An arginine on a helix of the target, a monooxygenase from Roseobacteraceae, lay where the framework, CDR1 and CDR3 of the starting nanobody (VHH) converged. All structures and binding outcomes described here were computed, not measured.

Target sequence: MITEIVTFKVPRTMPREAVLEAFEDSAAAWRAHPKLRRKAYLFDAEAGIAGGVYSWDSIADAKAAHGEDFLARVERVFGSRPTFQYFETPLIVENARDAG

Starting nanobody, numbered sequentially rather than by an antibody scheme: EVQLVESGGGVVQPGGSLRLSCAASGFTISKRRMYWYRQAAGIERELIAAINKGGYTSYVDSVKGRFTISRDNSENTMYLQMNSLRAEDTGLYYCATDKDPDSDSDEDYWGQGTLVTVSS

This is the structural model for those sequences.
Amino acid sequence: MITEIVTFKVPRTMPREAVLEAFEDSAAAWRAHPKLRRKAYLFDAEAGIAGGVYSWDSIADAKAAHGEDFLARVERVFGSRPTFQYFETPLIVENARDAG
Amino acid sequence: EVQLVESGGGVVQPGGSLRLSCAASGFTISKRRMYWYRQAAGIERELIAAINKGGYTSYVDSVKGRFTISRDNSENTMYLQMNSLRAEDTGLYYCATDKDPDSDSDEDYWGQGTLVTVSS
Repeated sequence: MITEIVTFKVPRTMPREAVLEAFEDSAAAWRAHPKLRRKAYLFDAEAGIAGGVYSWDSIADAKAAHGEDFLARVERVFGSRPTFQYFETPLIVENARDAG
Repeated sequence: EVQLVESGGGVVQPGGSLRLSCAASGFTISKRRMYWYRQAAGIERELIAAINKGGYTSYVDSVKGRFTISRDNSENTMYLQMNSLRAEDTGLYYCATDKDPDSDSDEDYWGQGTLVTVSS
């Protein structure tokens, strides 16, 4: 299990609704992705940072999904280039008490 | 079939104005992010303006305040109003949209371009 963290800058003038539209535009492809286990979208409007936290079986799968087409799309939509961090994920804790 | 057809290019003096049109067919223009690119001789295509599905617009610094992207959903047409034109704005102007995220295609859709010449 690999956790991949992707972050990139968002223009200060870009409204929240436009950022969320861009997230939804990408969601269908990620829902259909054969190798992706989970993605959480990230947004910090004060800092002007967006991104995603991805769970993969391998780094190779993660890098294949985030090739030149992905980089070009982030630049077209948000005007910036993303940074990537990779972590082994040896333990996951999931709590059920917040169901509802 | 998706098609994009640009029109409205021509020759104009510095400081002049032009309005470009991008007529779309095969899809609904308000359901996609749309772009204007330009290409000067010997240079790669440059993104200059975009409009998202919700109507948010963005521009590169070199055209901010001079160019305005808009659309008319009833005509399925996007526009680029270009004011205060400069010699450096000379080039071939393309409209484009992202590939359909539900499609197997890896390619964006492009028009054939319309030529804008700003000459003294």

That arginine was the target's Arg76. The binder's Tyr35 (CDR1) and Leu47 (framework) rested against it, while Asp98 and Asp108 (CDR3) formed salt bridges with it. The binder's CDR2 faced different chemistry: the target's acidic Glu21 and Asp25, and a nonpolar patch of Met14, Pro15 and Ala18. Each round mutated the baseline, the best nanobody so far, which at first was this starting design.

Round 1 tried Tyr56Phe + Asp108Glu. Tyr56 in CDR2 had covered the nonpolar patch, and Asp108 had paired with target Arg76. Predicted affinity decreased sharply, and the binder could not be placed reliably. Both mutations were conservative, removing a hydroxyl and lengthening an acid, and their effects could not be separated.

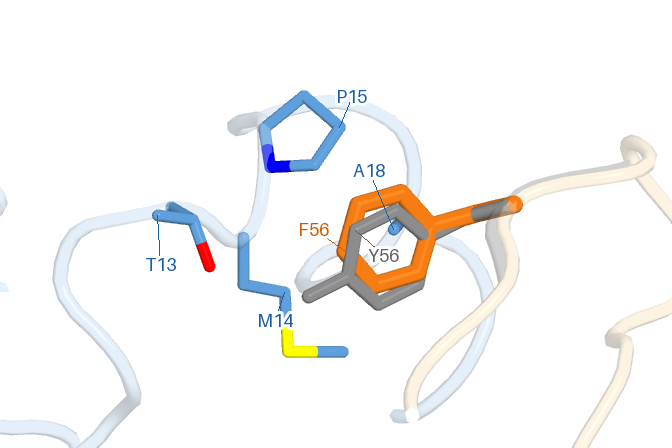
Tyr56Phe laid onto the earlier pose, with the old side chain gray, the new one orange, and target Thr13, Met14, Pro15 and Ala18 blue. These views use one predicted model apiece and draw its polar contacts as dashes; the text follows the consensus of the predictions, so the two can differ.

Round 2 made Asn52Gly + Lys53Ala in CDR2. Asn52 and the backbone of Lys53 had hydrogen-bonded to target Glu21, while the lysine's charge paired with target Asp25. The variant ranked far worse, with no dependable binding geometry. Trimming both side chains may have left those acids short of partners.

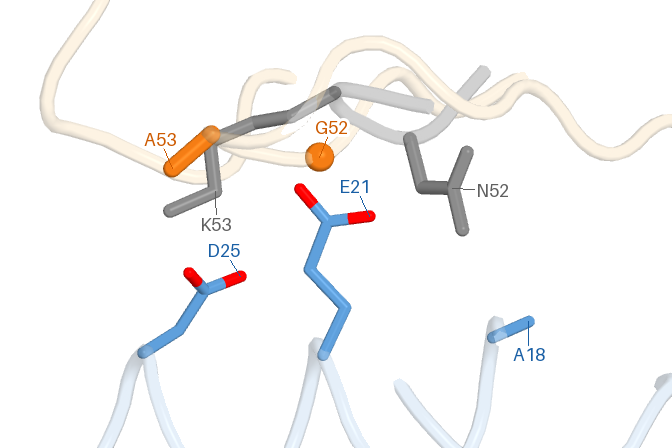
Asn52Gly + Lys53Ala beside target Ala18, Glu21 and Asp25.

Round 3 combined Tyr56Phe + Pro101Ala, altering the ring on the nonpolar patch and a CDR3 proline that grazed target Asp25. It scored far below the baseline, and its position was uncertain. Suspicion fell on Tyr56Phe, shared with round 1, though neither round isolated it.

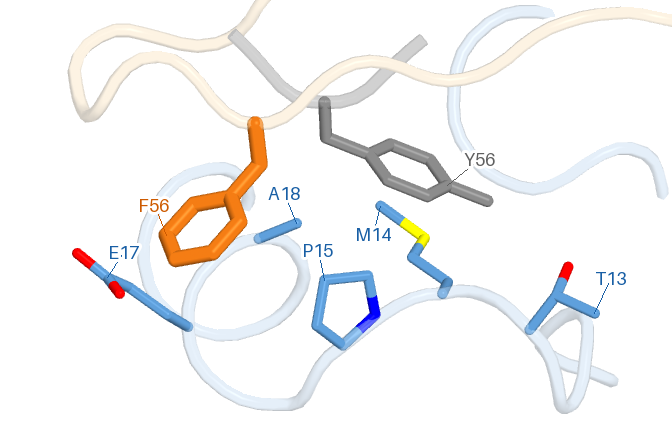
Tyr56Phe with target Thr13, Met14, Pro15, Glu17 and Ala18.

Round 4 introduced Tyr35Trp + Asn52Ala + Pro101Lys, at residues that had met the target's Arg76, Glu21 and, marginally, Asp25. By the model, this variant was much less likely to bind. No trustworthy complex emerged to show whether the bulkier ring, the missing amide or the added charge was responsible.

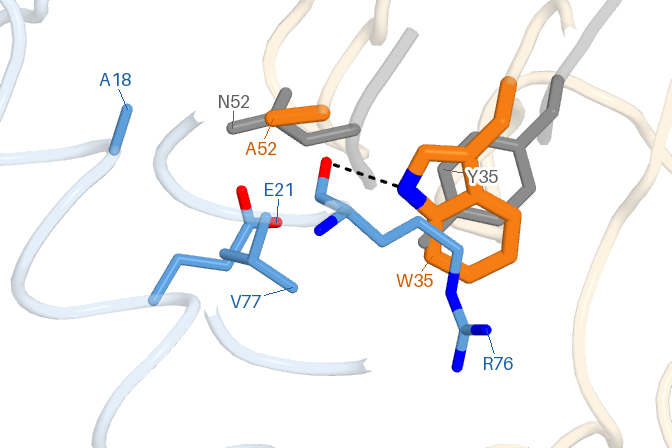
Tyr35Trp + Asn52Ala near target Ala18, Glu21, Arg76 and Val77.

Round 5 tested Arg33Tyr + Asn52Ser + Ser58Tyr. Arg33 in CDR1 had leaned on target Val77 and Asn52 had bonded to target Glu21, while Ser58 in CDR2 had no regular partner. The set was predicted to be very harmful and left the placement unresolved. Removing a positive charge near the target's acids was one possible cost.

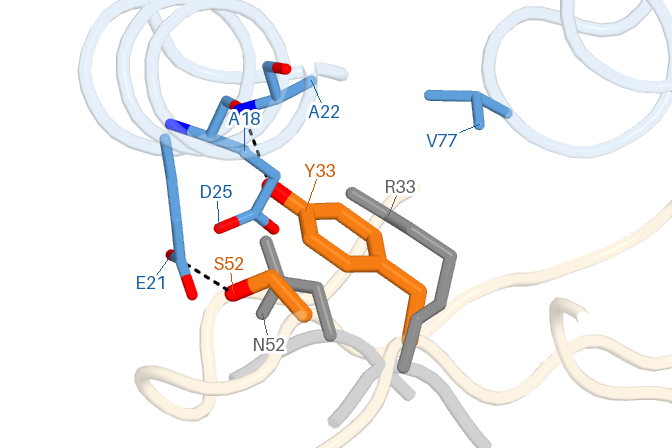
Arg33Tyr + Asn52Ser with target Ala18, Glu21, Ala22, Asp25 and Val77.

In round 6, Tyr35Gln + Gly54Lys replaced the ring against target Arg76 and a CDR2 glycine whose backbone bonded to target Glu21. The pair ranked far worse and gave no convincing complex. Glycine permits backbone angles that other residues resist, so the loop may have been strained, although losing the ring could also have mattered.

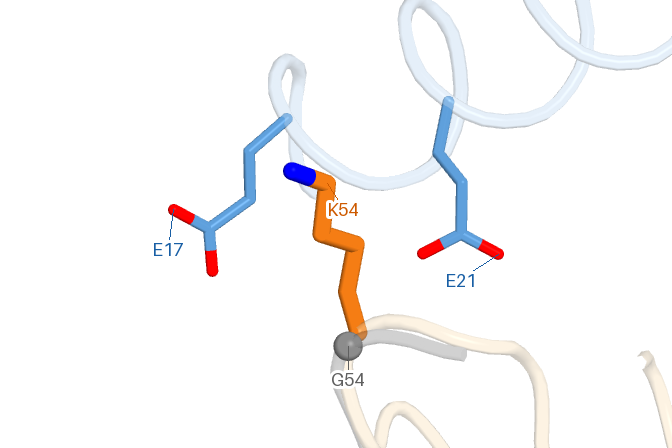
Gly54Lys laid onto the earlier pose, beside target Glu17 and Glu21.

Round 7 made Tyr56Ile alone, where the tyrosine had lain across target Met14, Pro15 and Ala18. Predicted affinity decreased greatly, and no reliable arrangement remained. Hydrophobicity was apparently not enough: a branched aliphatic side chain probably could not match the reach and flat face of tyrosine.

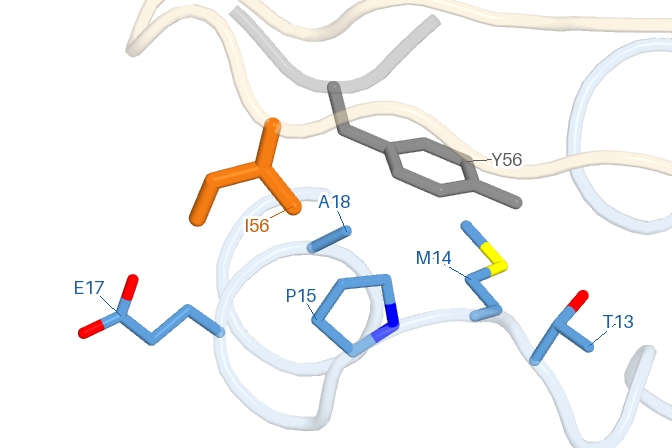
Tyr56Ile with target Thr13, Met14, Pro15, Glu17 and Ala18.

Round 8 applied Asn52Tyr + Tyr56Asp + Pro101Leu, changing the contacts with the target's Glu21, its nonpolar patch and the edge of its Asp25. The variant scored far below the baseline, without a settled position. Burying a carboxylate on nonpolar surface is costly, which made Tyr56Asp a plausible but unproven cause.

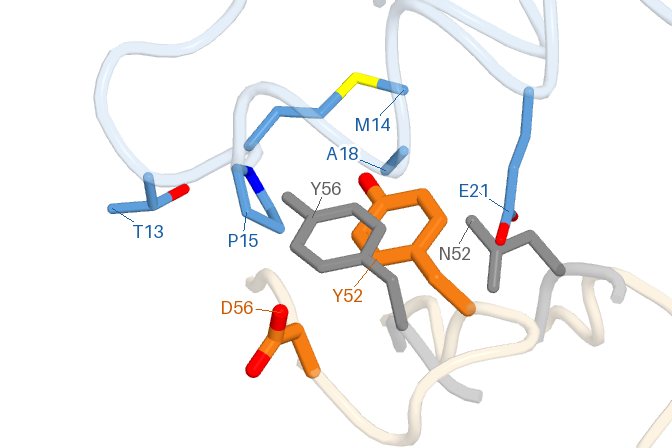
Asn52Tyr + Tyr56Asp near target Thr13, Met14, Pro15, Ala18 and Glu21.

Round 9 made Asp102Gly + Asp104Leu in CDR3. Asp102 had only brushed target Ala28, and Asp104 had no consistent contact. Predicted affinity increased, and the variant became the baseline. The binder shifted, with Leu104 settling against target Ala29 and Trp30 and Gly102 skimming target Asp25 and Ala29. Binder Tyr35 gained a hydrogen bond to target Arg76, while binder Asp106 came up against the similarly charged target Asp69. New hydrophobic packing was a likely benefit, though added flexibility or reduced negative charge could have contributed.

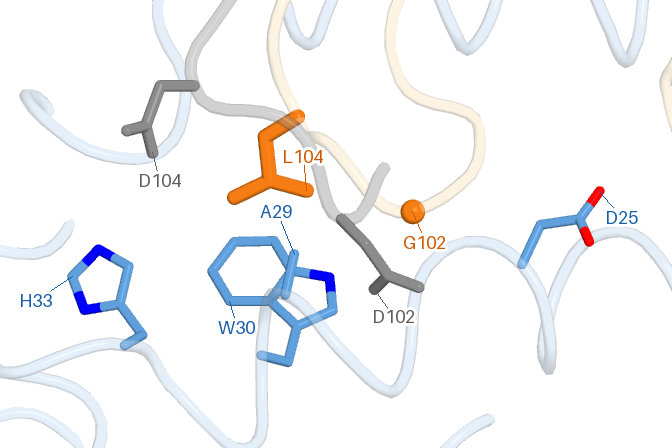
Asp102Gly + Asp104Leu, with the old binder laid onto the new pose, near target Asp25, Ala29, Trp30 and His33.

Round 10 tried Asp106Ser, at the CDR3 acid now lying against target Asp69. The mutation was predicted to be helpful and was carried forward. Ser106 hydrogen-bonded to that same aspartate, suggesting that a small neutral donor had turned a repulsive contact into a favorable one.

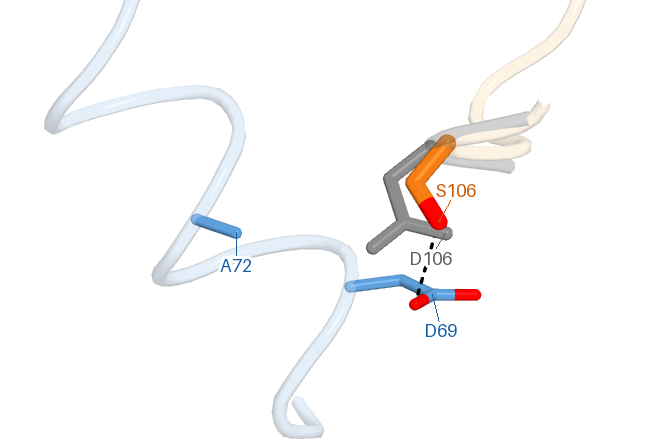
Asp106Ser beside target Asp69 and Ala72.

Round 11 placed Asn52Lys + Gly54Arg at residues that had both hydrogen-bonded to target Glu21. The model judged the variant much less likely to bind and could not position it with confidence. Opposite charge did not guarantee a fit, perhaps because the loop could not accommodate these long side chains together.

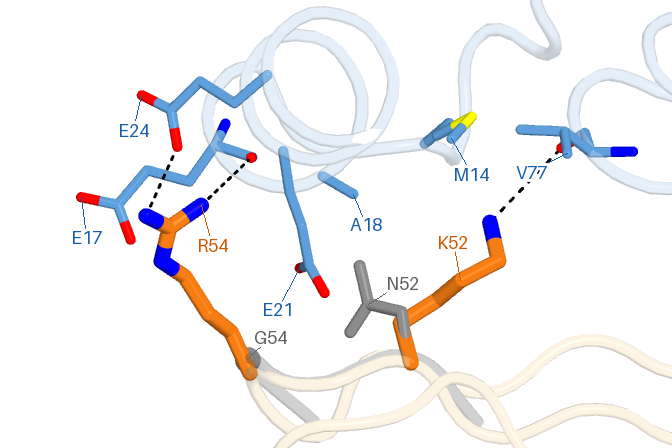
Asn52Lys + Gly54Arg with target Met14, Glu17, Ala18, Glu21, Glu24 and Val77.

Round 12 tested Arg33His + Tyr56Trp. In this baseline, Arg33 formed salt bridges with target Glu21 and Asp25 and touched target Val77, while Tyr56 covered the nonpolar patch and target Thr13. The variant ranked far worse. The binder's His33 touched both acids and hydrogen-bonded to Asp25, without the salt bridges. Trp56 bonded to the backbone of target Thr13 but left Ala18, and target Glu21 lost its packing with binder Asn52 and its bond to the Lys53 backbone. The new hydrogen bonds apparently did not repay this looser hold on the acids.

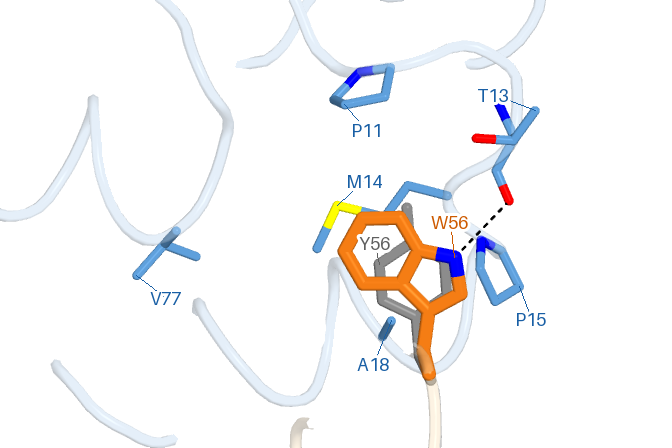
Tyr56Trp with target Pro11, Thr13, Met14, Pro15, Ala18 and Val77.

Round 13 combined Asn52Thr + Tyr56Asn + Leu104Pro, at the partners of the target's Glu21, its nonpolar patch, and its Ala29 and Trp30. Predicted affinity decreased steeply, leaving no credible placement. Giving up hydrophobic cover in separate loops was a likely cost, and proline might also have distorted CDR3.

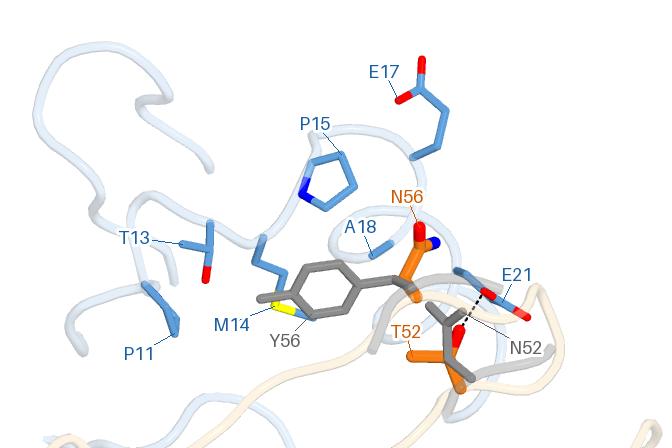
Asn52Thr + Tyr56Asn near target Pro11, Thr13, Met14, Pro15, Glu17, Ala18 and Glu21.

In round 14, Lys53His + Asp98Gln changed the lysine paired with target Asp25 and the aspartate paired with target Arg73 and Arg76. The design scored below the baseline. His53 kept the contacts with target Glu21 and hydrogen-bonded to Asp25, but Gln98 scarcely reached the arginines. Lost charge pairing probably outweighed a new contact between binder Arg33 and target Ala22.

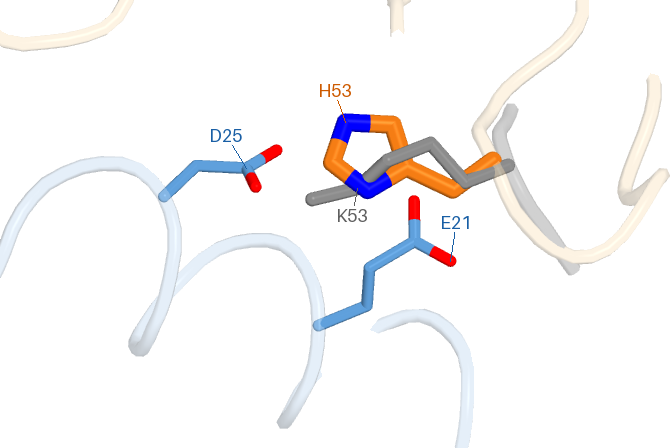
Lys53His beside target Glu21 and Asp25.

Round 15 introduced Tyr56Pro + Ser103Tyr. Tyr56 had covered the nonpolar patch, whereas Ser103 in CDR3 had made only glancing contact with target Arg73. The pair was predicted to be very harmful, and no clear binding mode emerged. This fitted a need for tyrosine at position 56, without clearing Ser103Tyr.

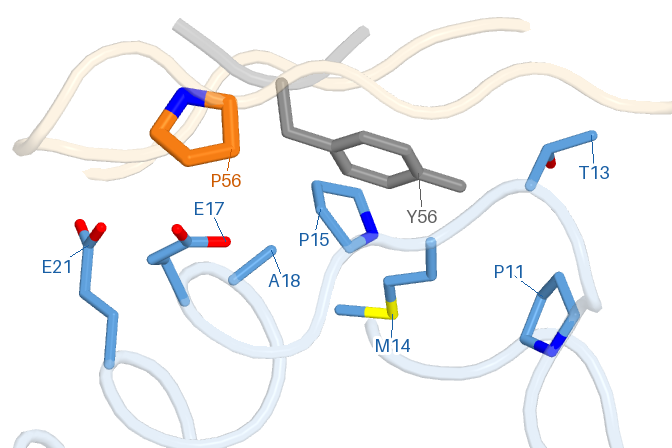
Tyr56Pro with target Pro11, Thr13, Met14, Pro15, Glu17, Ala18 and Glu21.

Round 16 applied Asn52Tyr + Gly102Asn + Asp108Leu. Asn52 had bonded to target Glu21, Gly102 had skimmed target Asp25, Ala28 and Ala29, and Asp108 had formed a salt bridge with target Arg76. The variant ranked better and became the baseline.

Tyr52 lay against target Met14 and Glu21 and hydrogen-bonded to the backbone of target Val77, while Asn102 remained peripheral. Target Arg76 now rested against Leu108 and gained a backbone hydrogen bond from binder Ser106, though it lost its bond to binder Tyr35. The tyrosine may have helped by spanning the site, and the leucine by covering the arginine's aliphatic stem, but neither could be credited alone. Asn52Tyr had also appeared in round 8, so a poor combination had not ruled out each of its members.

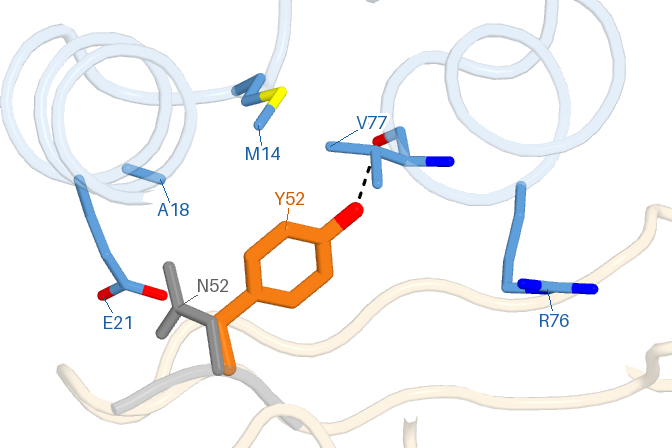
Asn52Tyr with target Met14, Ala18, Glu21, Arg76 and Val77.

Round 17 made Tyr35Lys + Asn102Thr + Leu108Ala. Tyr35 and Leu108 had both pressed against target Arg76, while Asn102 had lightly met target Asp25 and Ala29. By the model, binding became much less likely, and the geometry was uncertain. Stripping the arginine's packing partners while adding a positive charge nearby offered a reasonable explanation.

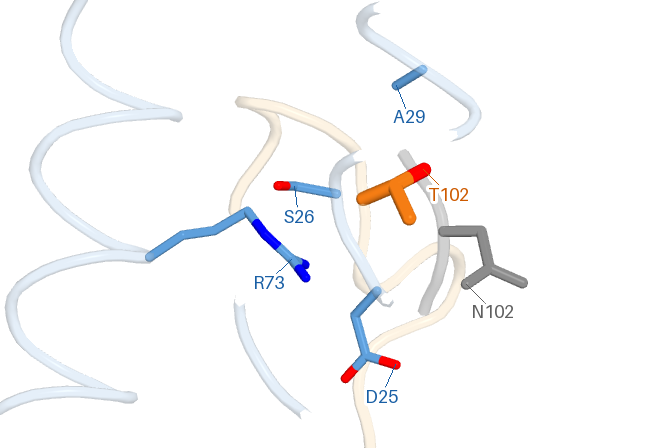
Asn102Thr laid onto the earlier pose, near target Asp25, Ser26, Ala29 and Arg73.

Round 18 tried Ser106Val. The serine had bonded to target Asp69 and, through its backbone, to target Arg76. The mutation was predicted to be harmless, ranking about level, and the baseline kept serine. Valine retained the backbone bond and nestled against target Asp69, Ala72 and Arg73, while binder Arg33 lost its salt bridge to target Glu21. Extra packing may have balanced the lost polar contacts, which suggested that round 10 had owed much to simply removing a charge.

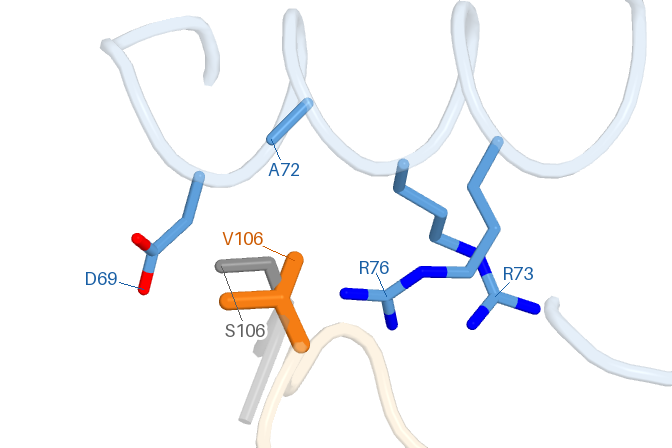
Ser106Val beside target Asp69, Ala72, Arg73 and Arg76.

Round 19 tested Arg33Ala + Ser105Glu. Arg33 had paired with target Glu21 and Asp25 and touched target Val77, although it sat near the positive target Arg73. Ser105 in CDR3 had bonded to Arg73 through its backbone. Predicted affinity decreased. Glu105 kept that bond, but Ala33 had no lasting contact, and binder Tyr52 lost its hold on target Met14 and Val77. Arg33 had probably been worth more than any repulsion it caused, and may have helped position Tyr52.

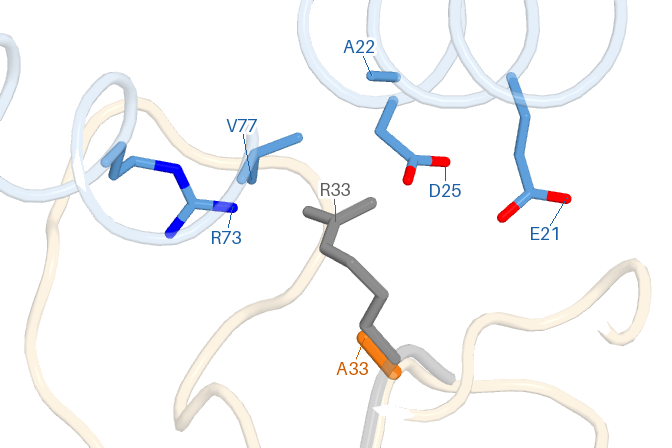
Arg33Ala with target Glu21, Ala22, Asp25, Arg73 and Val77.

The best design overall came from round 16 and carried Asn52Tyr + Asp102Asn + Asp104Leu + Asp106Ser + Asp108Leu. It ranked far better than the start, and its interface was predicted with confidence.

Final sequence: EVQLVESGGGVVQPGGSLRLSCAASGFTISKRRMYWYRQAAGIERELIAAIYKGGYTSYVDSVKGRFTISRDNSENTMYLQMNSLRAEDTGLYYCATDKDPNSLSSELYWGQGTLVTVSS

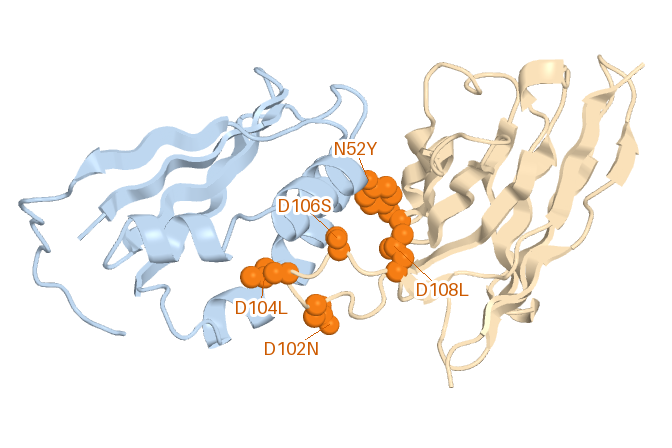
The whole final complex, with the target pale blue, the binder pale orange, and side chains that differ from the start as orange spheres.

For the target's Glu21 and Asp25, the predictions favored positive side chains at binder positions 33 and 53, supported by backbone hydrogen bonds from Lys53 and Gly54. On the neighboring nonpolar patch they favored the binder's Tyr56: every variant replacing it ranked far worse, although only isoleucine was tested alone. Around target Arg76, the preferred binder combined an acidic Asp98, which also paired with target Arg73, a hydrogen bond from framework Tyr37, and packing from Tyr35, Leu47 and Leu108.

The predictions also favored a small uncharged residue, serine or valine, at binder position 106. On the evidence of combined mutations, they supported a leucine at 104 against target Ala29 and Trp30, and a tyrosine at 52 reaching from target Met14 to Val77. They argued against an acid facing target Asp69, and against combinations that removed the binder's charges at 33, 53 or 98, replaced Tyr35, or put a long basic side chain in place of Gly54.